# Reshaping an antibody Fv against a LAGLIDADG endonuclease

Target, a LAGLIDADG endonuclease from Bacillaceae (possibly one domain of it): MITIERVSKVLNHFNIAFTENAVIGLLATWILEKSPRIENGYYSRNTKYGYSVNVDSLMNFLLNRGFTEKEIKEIISA

Starting Fv: VH: QVQLVQSGAEVKKPGSSVKVSCEASGVTSSGNVTSWVRQAPGQGLEWMGGILQMFRIANYAQKFQGRVTITADGLTSTVYMELSRLRSEDTAVYFCARPTGGDEYILFIFDIWGQGTMVTVSA VL: DIQMTQSPSSLSASVGDRVTITCRASQSVYIDLNWYQQKPGKAPSLLIFSASDLASGVPSRFSGSGSGTDFTLTISSLQPEDFATYYCQQDYQSPATFGQGTKVEIK

Co-folded model of the target and the binder:
């Protein structure tokens, strides 16, 4: 899994220019898929555990936008 | 508060298409997301797809892929759902819905609903 | 797809009764389970999100519990306005899927 904060930074690197709220929108449409809730994840009102993102869905999203697996892995791991 | 108002009921023949509109009014938040959910008579609820309106990026349930198109008009805050190659089993009430508005994001829920649009497909 | 199975399909109860509706997912959805109420001729309305959190304006007689595969909606003291059909819905994995519904009738 990967945090919503980290996803927004990754997408910003690739000039997709998403905020954390935009990443929330991608999750809410299932363009990105969530992972199981995590402690200290993105805060949701009245829950103990926050949201996080399935890293494979982020990989697929970026691959479908024409980036290479190598480019994507370098940024995700940085 | 956001209100979702949908276009009126439609009667269609098999093989045709239908385009249902969903207009948001009231205070809207950035990154608006609108989903489409249908309910056949006497049946449960079925998610069809959704759109991230700001970026006009849509995603569809596999069952409807290739037949459904969801689009947005940024100027009027209107979202459209078009379903093609209609069959009798597409007879249903079609709802637009969105997650909680304002600054509180409660993801993956349908809190604000349109009134529903009945689409009847018959020969 | 994750299948959601509700039990019972319908029930009759008297005003003041405690009503319990269950929902079972075909695989773990963790706490990503929501409950809706739908009255005839109306759109659904959200009751419970994240398994146990009450939506805004929902009376405290409604509560939700569970995690993983087994979830429960409880109405502690049934009121006449609670006559409706109730749906669970998972939002863990696309596509969102709903239970088949539970119709609650007031005796």
């Amino acid at each position: 899994m990967i945090t919503i904060e980290r996803v927004s930074k990754v997408l910003n690197h690739f000039n997709i220019a998403f905020t954390e709220n935009a990443v929330i929108g991608l999750l809410a449409t299932w363009i990105l898929e969530k992972s199981p809730r995590i402690e200290n994840g993105y805060y949701s009102r009245n829950t103990k555990y926050g949201y996080s993102v399935n890293v494979d869905s982020l990989m697929n999203f970026l691959l479908n936008r024409g980036f290479t697996e190598k480019e994507i892995k370098e940024i995700i791991s940085a | 508060q956001v209100q979702l108002v949908q276009s009126g009921a439609e009667v269609k023949k098999p093989g045709s298409s239908v385009k249902v509109s969903c207009e948001a009014s009231g205070v809207t938040s950035s990154g608006n997301v609108t989903s489409w959910v249908r309910q056949a008579p006497g049946q449960g609820l079925e998610w069809m797809g959704g759109i991230l309106q700001m970026f006009r990026i849509a995603n569809y349930a596999q069952k409807f892929q290739g037949r459904v198109t969801i689009t947005a008009d940024g100027l009027t805050s209107t979202v459209y759902m078009e379903l093609s190659r209609l069959r009798s089993e597409d007879t249903a009430v079609y709802f637009c819905a969105r997650p909680t508005g304002g600054d509180e994001y409660i993801l993956f829920i349908f809190d604000i609903w349109g009134q529903g649009t009945m689409v009847t497909v018959s020969a | 797809d994750i299948q959601m199975t509700q039990s019972p399909s319908s029930l009759s109860a008297s005003v003041g009764d405690r009503v319990t509706i269950t929902c079972r997912a075909s695989q773990s959805v963790y706490i990503d389970l929501n409950w809706y109420q739908q009255k005839p001729g109306k759109a659904p309305s959200l009751l419970i999100f994240s398994a146990s959190d009450l939506a805004s304006g929902v009376p405290s007689r409604f509560s939700g519990s569970g995690s993983g595969t087994d979830f429960t909606l409880t109405i502690s003291s049934l009121q006449p306005e609670d006559f409706a059909t109730y749906y669970c819905q998972q939002d863990y994995q696309s596509p969102a899927t709903f239970g088949q519904g539970t119709k609650v009738e007031i005796k």

The site combines a helical face around target Gly25 and Ala28 with a loop carrying Trp30, Lys34 and Arg37. Initially the heavy chain covers the helix, light-chain aspartates pair with the two basic residues, and both chains enclose Trp30.

Antibody residues are marked heavy or light and numbered sequentially along each chain. All structures and outcomes here are computed, so treat them as plausible predictions that no measurement has checked.

## Step 1: heavy L107R; light F49S, D53S

Heavy Leu107 in CDR-H3 rests against target Ile24, Leu27 and Tyr51, while light Phe49 and Asp53 graze target Arg45. Computed binding goes down, so the starting design remains the baseline. No reliable pose emerges, but arginine's charge plausibly suits that hydrophobic patch poorly.

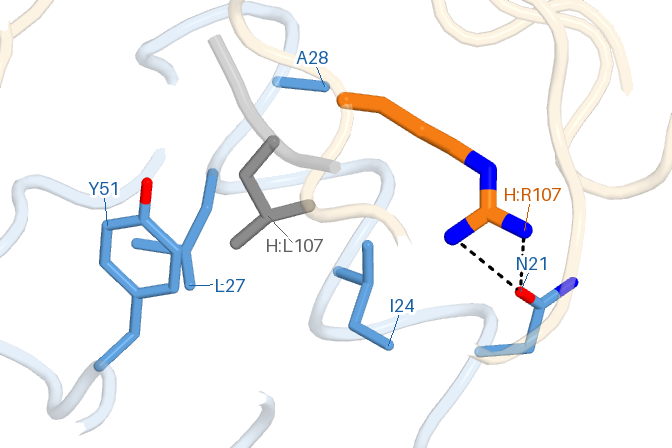
Heavy L107R, with the old side chain gray, the new one orange, and target residues including Ile24, Leu27 and Tyr51 blue. Dashes in these pictures mark polar contacts in a single prediction; a bond that most other predictions lack is treated as absent in the text.

## Step 2: heavy Y105I; light D32L, D53I

Heavy Tyr105 contacts target Asn21 and Ile24, light Asp32 forms salt bridges with target Lys34 and Arg37, and light Asp53 is peripheral. The set is predicted to destabilize the complex and is dropped. The pose is uncertain, though leucine's inability to form those salt bridges is a likely cost.

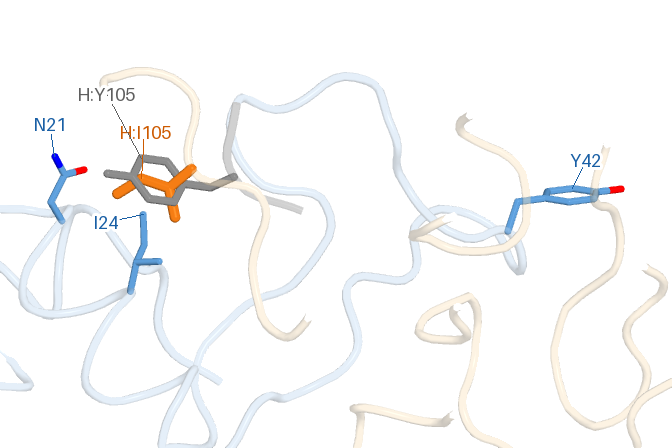
Heavy Y105I with target Asn21, Ile24 and Tyr42.

## Step 3: heavy A58M; light D53S, Q93F

Heavy Ala58 has no stable contact, light Asp53 skims target Arg45 through Thr47, and light Gln93 brushes target Trp30. The substitutions are predicted to be tolerated without benefit, and the baseline stays. All three new side chains make only glancing contacts, which may explain the indifference.

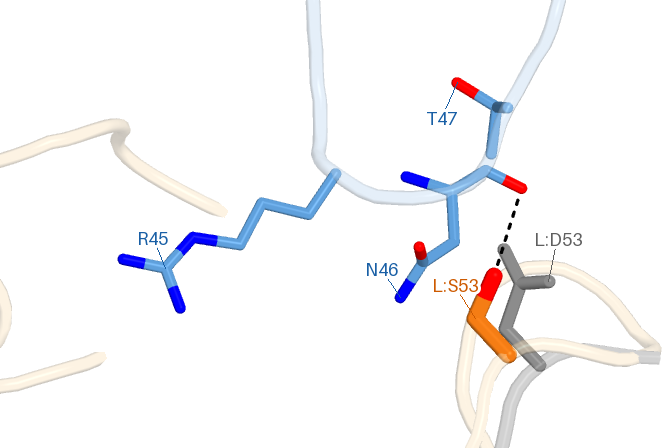
Light D53S with target Arg45, Asn46 and Thr47.

## Step 4: heavy F55L, G102S; light S94G

Heavy Phe55 in CDR-H2 just reaches target Ala22, heavy Gly102 has no partner, and light Ser94 in CDR-L3 lies against target Trp30. Predicted affinity is much higher, making this the baseline.

The pose shifts, and light Gly94 makes a backbone hydrogen bond to target Glu33. Heavy Leu55 only grazes target Ile16, Ala17 and Leu26, and heavy Ser102 makes no lasting contact. Removing a side chain beside target Trp30 may let the loop settle, although no substitution is isolated.

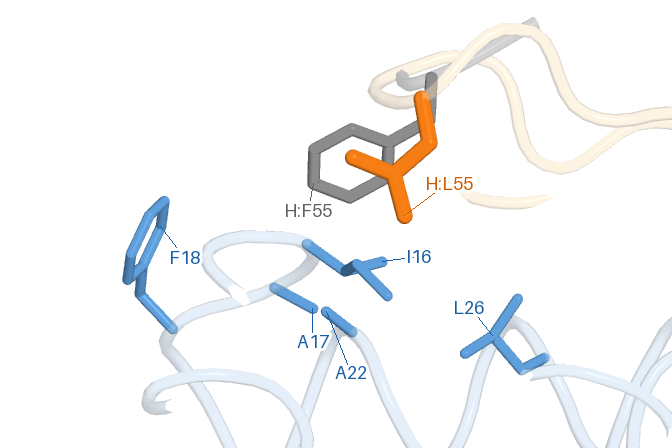
Heavy F55L with target Ile16, Ala17, Ala22 and Leu26.

## Step 5: heavy F108G; light D32S, G94T, A96D

Heavy Phe108 sits among target Leu27, Ala28, Lys34 and Tyr51. Light Asp32 holds its salt bridges, light Gly94 bonds to target Glu33, and light Ala96 touches target Trp30. The variant scores below the baseline and is discarded.

Light Thr94 and Asp96 both contact target Trp30, the aspartate with a hydrogen bond. That probably cannot repay the lost phenyl ring and the vanished salt bridges from light positions 32 and 91.

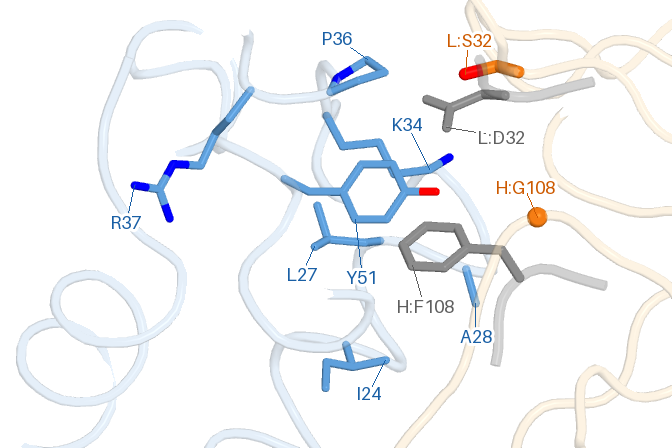
Heavy F108G and light D32S with target Leu27, Ala28, Lys34, Arg37 and Tyr51.

## Step 6: heavy I57M, D103T; light I31D, Q93S

Heavy Ile57 contacts target Ile31 and Phe61, while heavy Asp103 is unengaged. Light Ile31 leans on target Arg37, and light Gln93 skims target Trp30 and Glu33. Computed binding goes up, and all four carry forward.

Heavy Met57 keeps target Phe61, and light Ser93 hydrogen-bonds to target Glu33. Heavy Thr103 and light Asp31 have no steady partners. The new bond may help, as may negative charge near the basic loop.

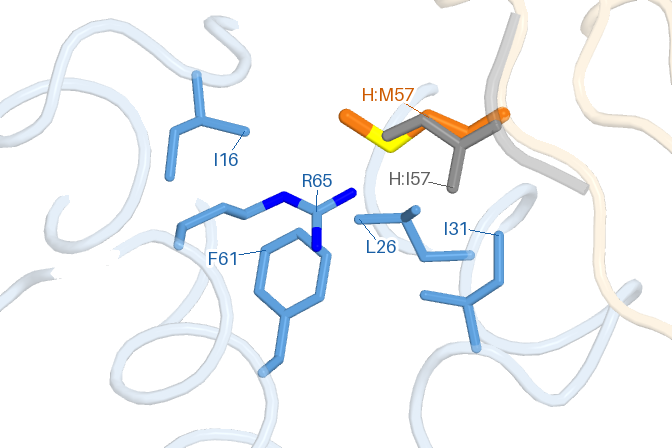
Heavy I57M with target Ile31, Phe61 and Arg65.

## Step 7: heavy M54V, G101L; light Y92N

Heavy Met54 touches target Ala22, heavy Gly101 has no regular contact, and light Tyr92 lies along target Lys34 and Ser35. Predicted affinity is about unchanged, so the baseline stands.

Neither new heavy residue engages, and light Asn92 makes only faint contacts. In possible compensation, heavy Leu52 picks up target Ala22 and light Asp31 pairs with target Arg37.

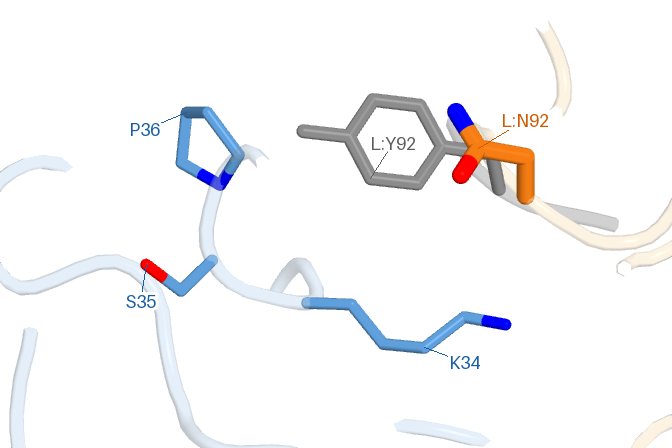
Light Y92N with target Lys34, Ser35 and Pro36.

## Step 8: heavy Y105L; light Y30V, D91V

Heavy Tyr105 now contacts target Arg45, and light Tyr30 meets target Pro36. Light Asp91 has backbone hydrogen bonds to target Trp30 and Lys34, plus a salt bridge to the lysine. This scores about level with the baseline and is not kept.

Heavy Leu105 reaches target Tyr51, and light Val30 reaches target Arg37. Light Val91 retains the backbone bond to target Lys34 but loses the salt bridge, perhaps offset by a new one between light Asp31 and target Arg37.

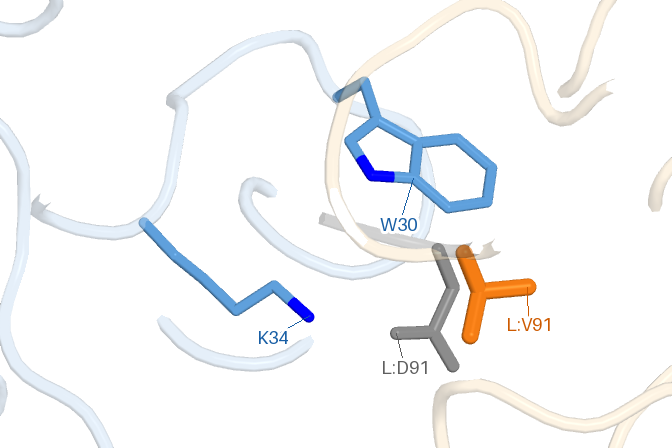
Light D91V with target Trp30 and Lys34.

## Step 9: heavy F108Y; light D53E, G94V

Heavy Phe108 occupies its pocket by target Leu27 and Tyr51, light Asp53 rests on target Arg45, and light Gly94 bonds to target Glu33. The combination is predicted to be severely damaging and is dropped.

In a shifted pose, heavy Tyr108 hydrogen-bonds to the backbone of target Leu27 but leaves target Tyr51. Light Glu53 makes little contact, and light Val94 presses on target Trp30. Either the hydroxyl or the branched valine could be displacing the Fv.

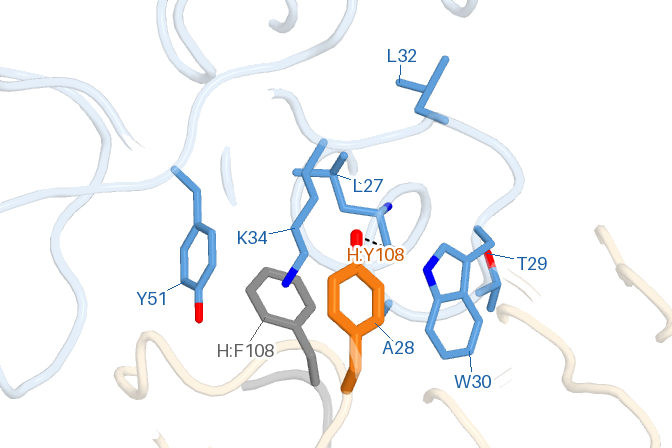
Heavy F108Y with target Leu27, Ala28, Trp30, Lys34 and Tyr51.

## Step 10: heavy L52H, E104V, F108I; light G94H

Heavy Leu52 covers target Gly25 and Leu26, and heavy Glu104 has a backbone hydrogen bond to target Tyr43. Heavy Phe108 and light Gly94 start as in the previous step. Predicted affinity is lower, and the baseline holds.

The pose moves, with heavy His52 bonding to the backbone of target Ala22 and light His94 meeting target Trp30. Heavy Val104 and Ile108 both disengage, suggesting that isoleucine cannot fill in for the aromatic ring.

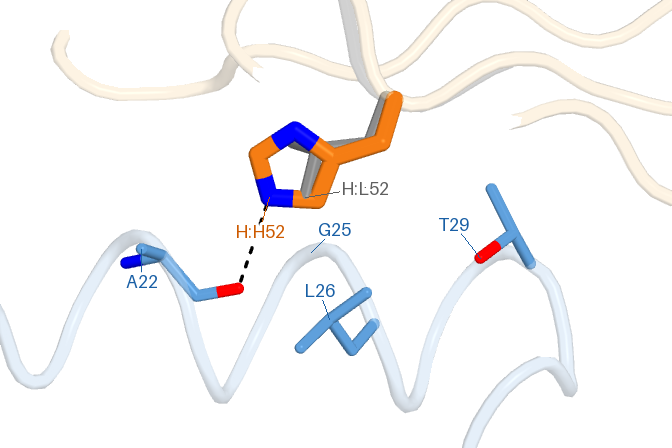
Heavy L52H with target Ala22, Gly25, Leu26 and Thr29.

## Step 11: heavy L107W, F108E; light G94H

Heavy Leu107 and Phe108 share target Tyr51, and light Gly94 bonds to target Glu33. Computed binding goes down sharply, so nothing is kept.

Heavy Trp107 spans target Lys34, Arg45 and Tyr51 in an altered pose, while heavy Glu108 hardly engages, as expected for a charge in a largely nonpolar pocket. Light His94 contacts target Trp30 and heavy Trp47 loses it, which suggests crowding.

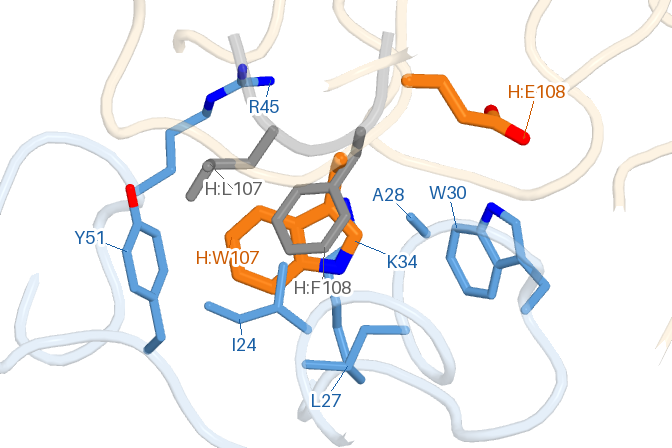
Heavy L107W and F108E with target Ala28, Trp30, Lys34, Arg45 and Tyr51.

## Step 12: heavy M54V; light Y92N, A96F

Heavy Met54 contacts target Ala22, light Tyr92 contacts target Lys34 and Ser35, and light Ala96 adjoins target Trp30. The set is predicted to stabilize the complex and becomes the baseline.

The pose adjusts. Light Phe96 fits against target Ala28 and Trp30, light Asn92 hydrogen-bonds to target Arg37, and heavy Val54 is free. Step 7 shares two of these substitutions without a gain, so the added aromatic packing is the likeliest cause, although the absence of heavy G101L could also matter.

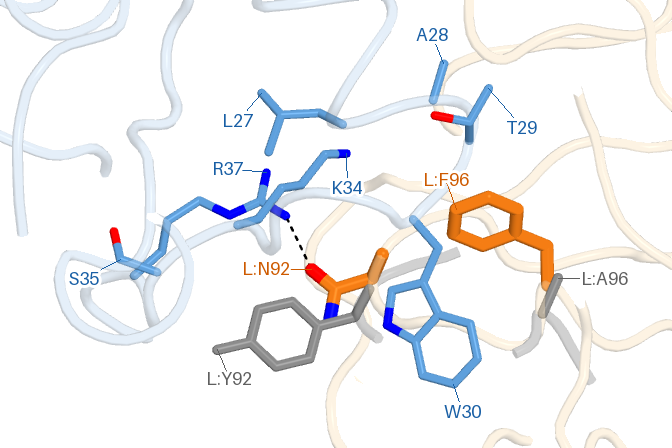
Light Y92N and A96F with target Ala28, Trp30, Lys34 and Arg37.

## Step 13: heavy G50N, L107H; light D91S

Heavy Gly50 grazes target Thr29, heavy Leu107 now rests on target Ile24, and light Asp91 pairs with target Lys34. The result scores far below the baseline and is set aside.

Heavy Asn50 contacts target Thr29, but heavy His107 disengages and light Ser91 keeps only the backbone bond. Heavy Trp47 also loses target Trp30. Unlike in step 8, no replacement salt bridge appears, and the losses probably add up.

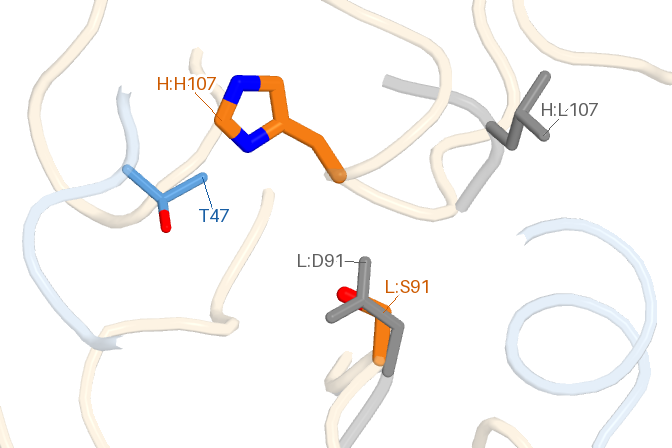
Heavy L107H and light D91S with target Thr47, the old binder overlaid on the new pose.

## Step 14: heavy V33I, N59T; light G94E

Heavy Val33 in CDR-H1 meets target Gly25 and Thr29. Heavy Asn59 hydrogen-bonds to the backbone of target Trp30, a residue light Gly94 now only brushes. Predicted affinity is much lower, and the baseline stays.

With no dependable pose, contacts cannot explain this. Extra bulk against the helix or tryptophan is one possibility, and a lost backbone bond is another.

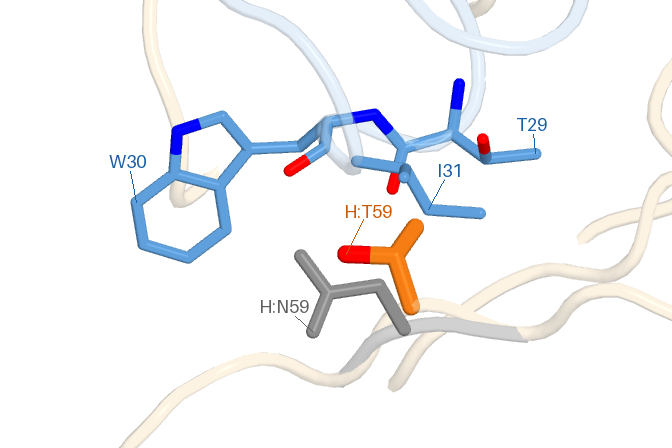
Heavy N59T with target Thr29, Trp30 and Ile31, the variant overlaid on the earlier pose.

## Step 15: heavy G31L, Y105F; light G94S

All three old contacts are faint: heavy Gly31 with target Asn21, heavy Tyr105 with target Ile24 and Tyr51, and light Gly94 with target Trp30. The change is predicted to be damaging and is dropped.

Heavy Leu31 gains target Ile24, and heavy Phe105 skims target Lys48 and Tyr49. Light Ser94 settles against target Trp30 while heavy Asn59 and light Pro95 lose their packing there, so even serine may intrude.

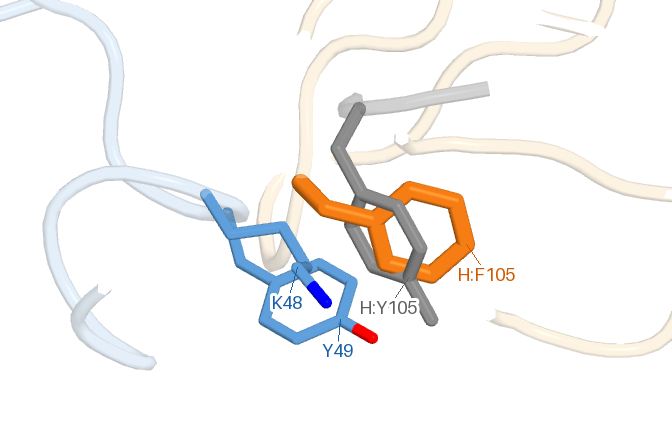
Heavy Y105F with target Lys48 and Tyr49, the old binder overlaid on the new pose.

## The resulting design

The best design comes from step 12 and scores far above the start. It carries heavy M54V, F55L, I57M, G102S and D103T, with light I31D, Y92N, Q93S, S94G and A96F.

Final sequence: VH: QVQLVQSGAEVKKPGSSVKVSCEASGVTSSGNVTSWVRQAPGQGLEWMGGILQVLRMANYAQKFQGRVTITADGLTSTVYMELSRLRSEDTAVYFCARPTGSTEYILFIFDIWGQGTMVTVSA VL: DIQMTQSPSSLSASVGDRVTITCRASQSVYDDLNWYQQKPGKAPSLLIFSASDLASGVPSRFSGSGSGTDFTLTISSLQPEDFATYYCQQDNSGPFTFGQGTKVEIK

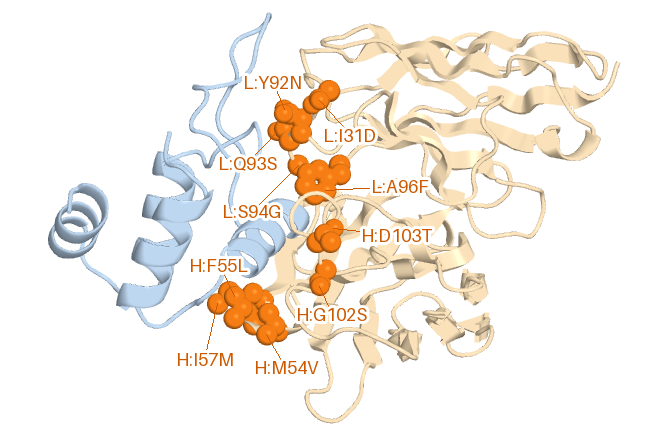
The final complex, with the target pale blue, the binder pale orange, and side chains that differ from the start as orange spheres.

## What this target wants

The predictions favor enclosing target Trp30 with heavy Trp47 and light Pro95 and Phe96, while heavy Asn59 bonds to its backbone. They favor nonpolar side chains along the helix, namely heavy Val33, Leu52, Leu107 and the aromatic Phe108, with heavy Met57 on target Phe61. Target Lys34 and Arg37 are best met by acidic and polar groups: light Asp31, Asp32, Asp91 and Asn92. Light Asp91 looks replaceable in one variant where another salt bridge forms.

The predictions disfavor stripping the charge from light Asp32, putting charged or aromatic residues at heavy 107, and replacing heavy Phe108 or light Gly94. These lessons come from grouped substitutions, and every change to heavy Phe108 also changes light Gly94, so their separate costs remain unresolved.